The starting design is a 64-residue minibinder that lays two helices against its target, a thioredoxin family protein from Lactobacillaceae.

Target sequence: MSTIDKTLTLINFENNWCAQCYTQRPIINKISHDFNSYLNVRVVNSDVHPEPAKKYNVYSAPSTILLRDGKIVEKITRFIDQSQLTTLIKYYL

Starting binder: SSSSEFEMIKAGFIEFARKAAKAGKKKLGLKLLYKAIQDIKEEMGLTEEQVRELEEAVEKILSS

The predicted pose of the binder on its target:
């Protein structure tokens, strides 16, 4: 299993006092493991590093964006369950 | 499937509740959790019984 040039990136945005981030995080972790060969995964705390959220016009948490070749293809500004997120990722692979 | 995902959600809310308790923010933590539980009920179509289970779990930590 080799990883060659992953074109799809998932960025998950959190805040410090975000209860739903604690339900989203384990789903992001499972997705990261399941799609390790195909997907770059980043988790950003916007209270610590606000610049990425501003860049992508993300103003709430939890939020998840999918980038393909550096361009936004999905922007989800709410909790998303594992089944729904898996379906979206598979669509863009 | 959805049973496994529900247990993950419950564990996540418990973890947040413990963070809030440790920080001395039980009242705020509970308020934030009630809002989050209602939001996730709508997103996942949780039953009233599942909502009560989530509420009871976090209340054990935050209502004392």
């Amino acid at each position: 299993m080799s990883t060659i040039d992953k074109t799809l990136t998932l960025i998950n945005f959190e805040n410090n006092w975000c209860a739903q981030c604690y339900t989203q995080r384990p789903i992001i972790n499972k997705i990261s493991h399941d799609f390790n060969s195909y997907l770059n995964v980043r988790v950003v705390n916007s209270d610590v590093h606000p610049e990425p959220a501003k860049k992508y016009n993300v103003y709430s948490a939890p939020s998840t964006i999918l980038l393909r070749d550096g361009k936004i293809v999905e922007k989800i500004t709410r909790f998303i369950d594992q089944s729904q997120l898996t379906t979206l990722i598979k669509y863009y692979l | 499937s959805s049973s496994s995902e529900f247990e993950m959600i419950k564990a996540g809310f418990i973890e947040f509740a413990r963070k809030a308790a440790k920080a001395g923010k039980k009242k705020l933590g509970l308020k934030l959790l009630y809002k989050a539980i209602q939001d996730i009920k709508e997103e996942m179509g949780l039953t009233e019984e599942q909502v009560r289970e989530l509420e009871e779990a976090v209340e054990k930590i935050l209502s004392s």

Every structure and binding verdict here comes from prediction, not measurement. Residues belong to the binder unless marked as the target's.

In helix 1, M8 meets target P26, I9 and F13 meet target T23, and F16 lies across target W17, C18, A19 and Y22. K19, A23, K25 and L32 gather around target W17, while helix 2 brings I40 and M44 to target F79. Each design modifies the best so far, called the reference, initially this one.

The first design is M8V+F13H+A20M+A36N. M8 rests on target P26 and F13 on target A19, Q20 and T23, while A20 grazes target W17 and A36 target A19 and Q20. Taken as a whole, the variant is predicted to bind far less tightly than the reference. It has no reliable modelled placement, so crowding where the small alanines stood is only a guess.

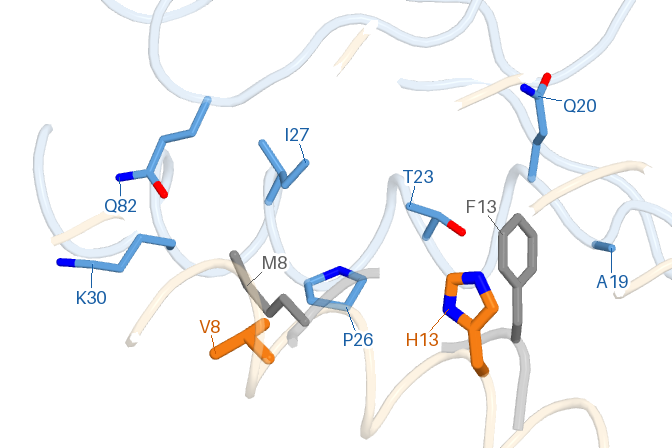
F13H and M8V near target A19, Q20, T23 and P26, with old side chains gray, new ones orange and target residues blue. Throughout, dashed lines are the polar contacts of just the one model drawn; the text follows the consensus of the predictions, so the two can differ.

S4E+E5T+M8L alters the start of helix 1. S4 has no lasting partner, E5 hydrogen-bonds to the backbone of target Q82 but lies near the like-charged target D81, and M8 touches target P26. Against the reference, this design likely wins on predicted binding. E4 forms a salt bridge with target K30, T5 brushes target F79 and D81, and L8 keeps methionine's contact. Better charge matching is a plausible reason, and all three substitutions carry forward.

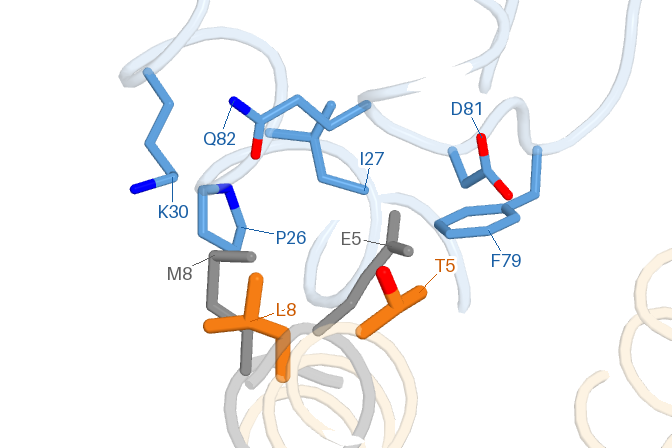
E5T and M8L near target P26, K30, F79 and D81.

L8W+G12W+D39S replaces the leucine on target P26, a glycine skimming target Y22 and T23, and an aspartate skimming target Q20. In summary, the prediction is a large setback. No dependable pose emerges, perhaps because two tryptophans cannot fit where helix 1 runs close to the target.

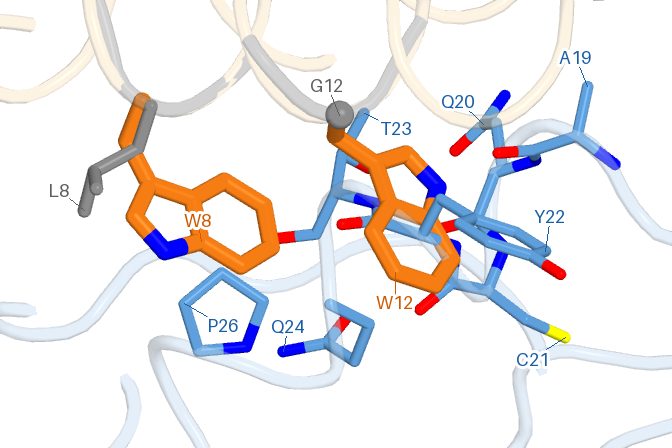
G12W and L8W laid onto the reference pose, near target Y22, T23 and P26.

In T5D+I9V+E43I, the outgoing T5 lightly touches target F79 and D81, I9 contacts target T23 and F79, and E43 leans on target R78. This variant may well bind less tightly than the reference, by prediction. V9 keeps both partners and I43 adds target F79, but D5 puts negative charge back beside target D81, making repulsion the likeliest cause.

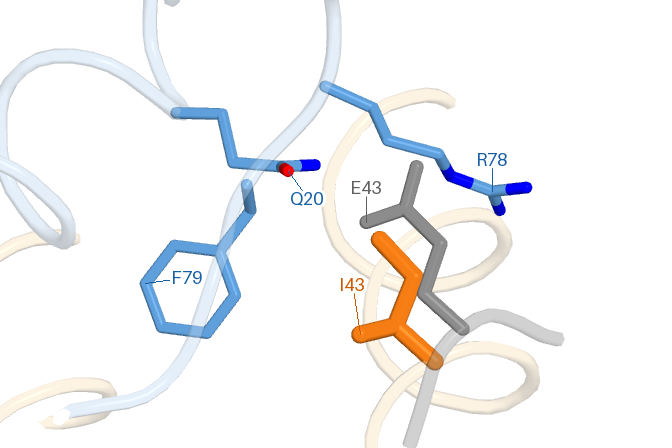
E43I beside target Q20, R78 and F79.

G12Q+F16E+E43R changes the glycine near target Y22 and T23, the ring spanning target W17, C18, A19 and Y22, and the glutamate at target R78. Against the reference, it likely loses heavily on computed binding. The binder shifts: Q12 reaches target R25, R43 pairs with target D81, and E16 retains only target Y22. Trading a central hydrophobic ring for a charge probably costs more than the salt bridge returns.

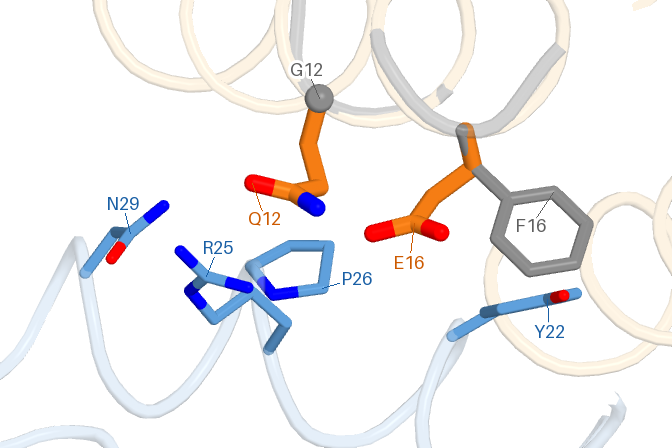
F16E and G12Q near target Y22 and R25, with the old binder laid onto the new pose.

Next is K19W+I40Y+M44H. K19 hydrogen-bonds to the backbone of target N16 and lies along target W17 and Y22; in helix 2, I40 meets target Q20 and F79, and M44 target F79 and D81. The computed verdict is a large setback. W19 loses the hydrogen bond and target Y22, while Y40 and H44 keep only target F79. Rigid rings may follow this surface less well than the chains they replace.

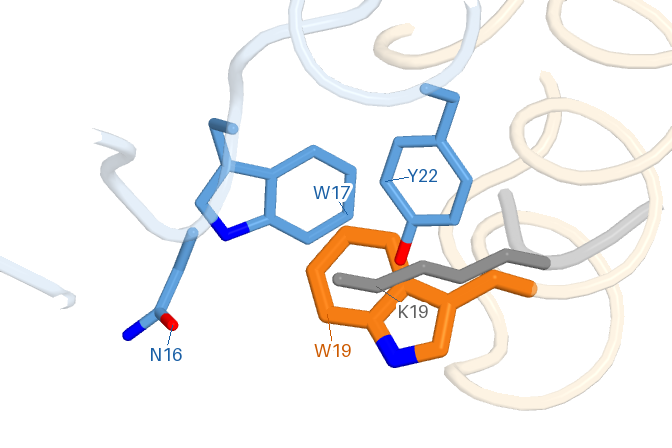
K19W beside target N16, W17 and Y22.

E4R+A20L+A23G+K25R changes the partner of target K30 and three residues around target W17. As a whole, it is expected to bind much less tightly than the reference. The salt bridge disappears and G23 loses its contact, while L20 and R25 add no partners. Charge reversal may contribute, as may glycine's tendency to loosen a helix.

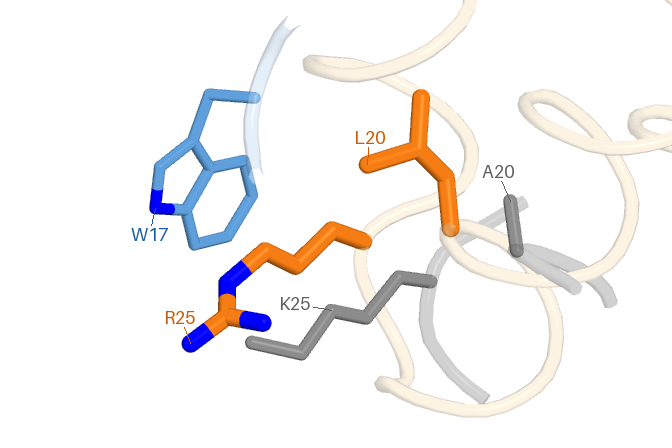
K25R and A20L around target W17.

G12A+E15G+K19M+A20V runs along helix 1, where G12 skims target Y22 and T23, E15 rests on target Y22, K19 engages target N16, W17 and Y22, and A20 grazes target W17. Against the reference, it likely loses by a wide margin in predicted binding. Its placement is too uncertain for contacts to explain why.

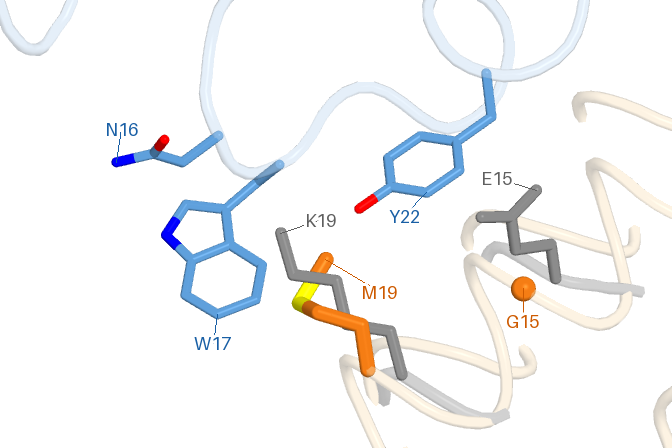
K19M and E15G beside target N16, W17 and Y22.

F16W+K25I+I40V enlarges the ring over target W17, C18, A19 and Y22, replaces the loop lysine on target W17, and shortens the side chain on target Q20 and F79. The prediction amounts to a major setback. The binder finds no trustworthy position; possibly tryptophan is too large for the space phenylalanine fills.

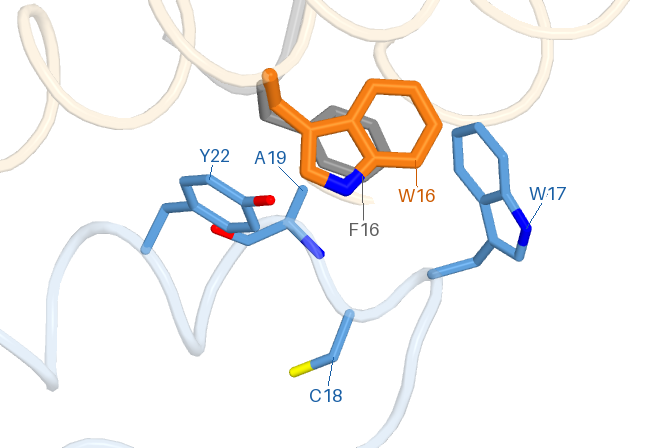
F16W among target W17, C18, A19 and Y22.

In T5K+K25I+I40N, the old residues lie at target F79 and D81 (T5), W17 (K25), and Q20 and F79 (I40). Taken together, these substitutions are predicted to weaken binding greatly. Yet K5 forms a salt bridge with target D81, I25 keeps target W17, and N40 hydrogen-bonds to target Q20. N40 does give up target F79, suggesting that new polar bonds, which must compete with water, may not repay lost hydrophobic contact.

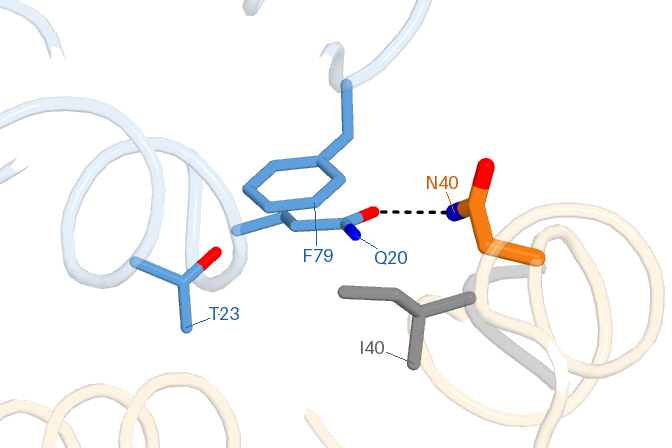
I40N near target Q20, T23 and F79.

E15F+F16V+D39N changes two neighbours on target Y22, with F16 also covering target W17, C18 and A19, plus the aspartate grazing target Q20. Against the reference, it likely loses badly on modelled binding. No pose is convincing, though the result fits a need for phenylalanine at position 16.

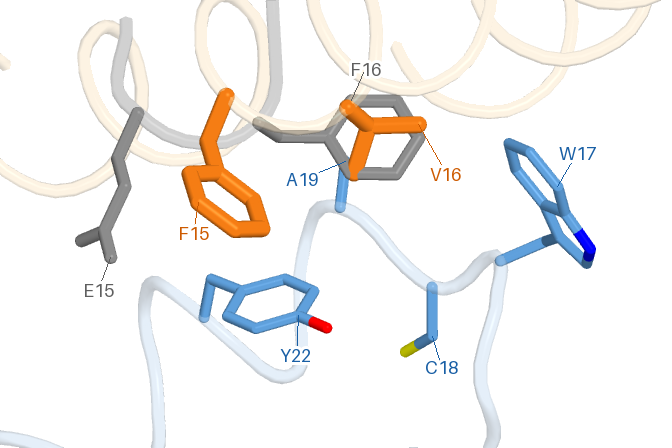
F16V and E15F near target W17, C18, A19 and Y22.

F13L+L33S+E43I replaces the ring on target A19, Q20 and T23, the leucine on target A19, and the glutamate on target R78. In summary, it is a predicted improvement, and it becomes the reference. L13 keeps target T23, S33 only brushes target A19, and I43 spans target R78 and F79. Elsewhere, T5 gains target I27 and a hydrogen bond to target Q82, and A36 settles against target A19. Smaller side chains at 13 and 33 may let the helices seat better.

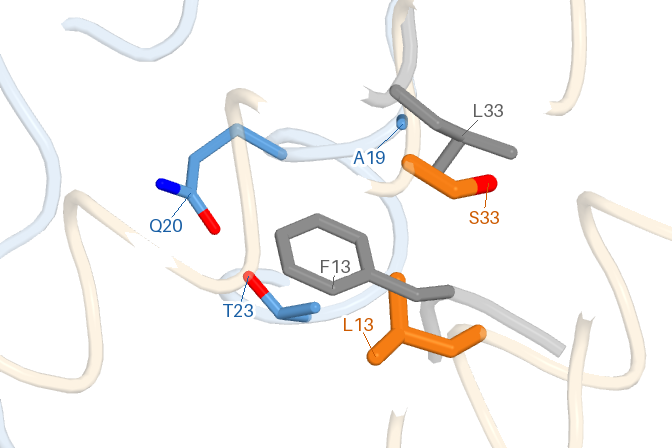
F13L and L33S near target A19, Q20 and T23.

L32Y+A36Y+I43D lies in helix 2. L32 grazes target W17 and A19, A36 contacts target A19 and Q20 with a backbone hydrogen bond to the latter, and I43 covers target R78 and F79. This variant is expected to bind far less tightly than the reference. Y32 meets target W17 and Y36 hydrogen-bonds to target T23, but the pose moves, T5 loses its new contacts and D43 scarcely reaches target R78. Bulk at 36 may push the binder out of position.

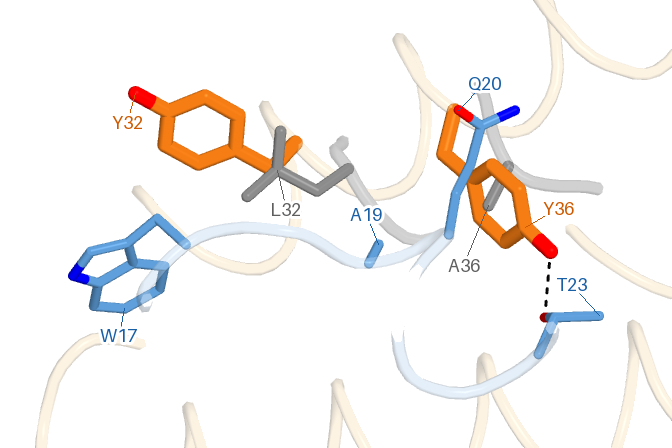
A36Y and L32Y near target W17, A19, Q20 and T23.

E4S+L8A+A23S+I43N changes the partners of target K30, P26, W17, and R78 and F79, respectively. Against the reference, it likely loses a great deal of predicted affinity. A8 and S23 keep their partners and N43 hydrogen-bonds to the backbone of target F79, but the salt bridges from E4 to target K30 and from D39 to target R78 vanish. Those losses and the reduced hydrophobic surface could both matter.

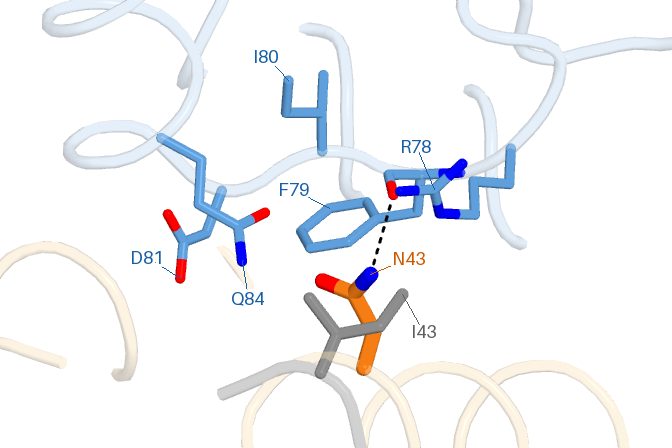
I43N near target R78, F79 and D81.

In I9V+L13F+A23E+S33A, I9 touches target T23 and F79, L13 target T23, A23 target W17, and S33, faintly, target A19. The computed result is a setback. V9, F13 and E23 keep those partners, but A33 has none, T5 leaves target I27, and A36 and D39 lose polar bonds. The returning phenylalanine may undo the seating that leucine allowed.

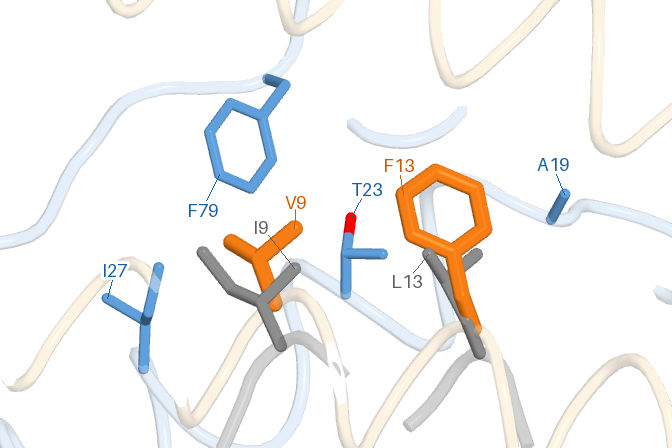
I9V and L13F near target A19, T23, I27 and F79.

I9V+K19M+A23E+A36S changes I9 at target T23 and F79, K19 at target W17 and Y22, A23 at target W17, and A36 at target A19 and Q20. By prediction, the variant may well bind more tightly than the reference, and it is kept. All four positions retain their partners, S36 adds a hydrogen bond to target Q20, and L8 extends to target I27 and K30, although D39 and E42 lose salt bridges to target R78. Serine may help by bonding with little added bulk, but no design isolates it. The other three substitutions each appeared in losing designs, so a loss does not condemn every change within it.

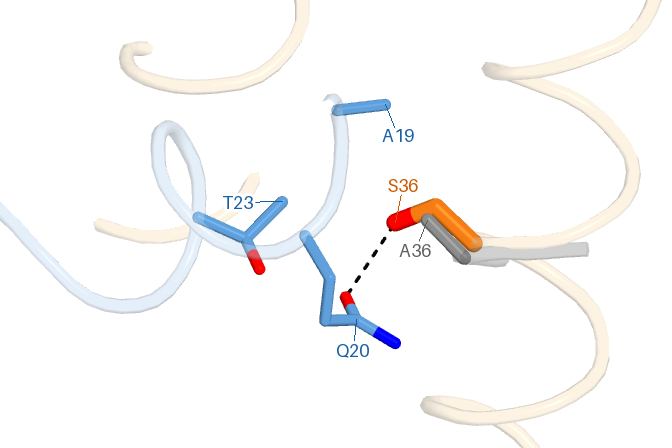
A36S beside target A19, Q20 and T23.

This last design is the best overall, predicted to bind far better than the start. It carries S4E+E5T+M8L+I9V+F13L+K19M+A23E+L33S+A36S+E43I.

Final binder: SSSETFELVKAGLIEFARMAAKEGKKKLGLKLSYKSIQDIKEIMGLTEEQVRELEEAVEKILSS

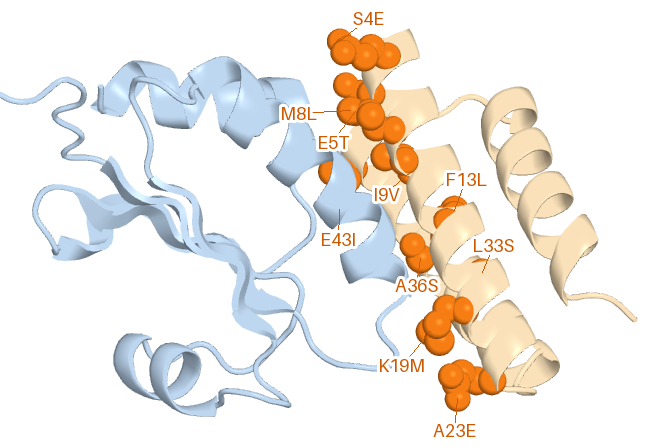
The final complex, with the target pale blue, the binder pale orange and side chains that differ from the start as orange spheres.

The predictions favor a hydrophobic binding face built mostly from modestly sized side chains, though grouped substitutions make each preference an inference. F16 sits at its centre, with M19 and the residues around the binder's loop enclosing target W17, and E15 against target Y22. Aliphatic residues suit position 8 at target P26, positions 9 and 13 at target T23, and position 43, alongside M44, at target F79. The favored polar residues are an acid at 4 for target K30, a neutral threonine at 5 for target Q82, and a small serine at 36 for target Q20.

The same predictions argue against an acid at 5 near target D81, replacing F16 or I40, enlarging G12 or A20, putting glycine at 15 or 23, and placing large rings at 8, 19 or 36. An extra hydrogen bond or salt bridge appears worthwhile only when the surrounding packing survives.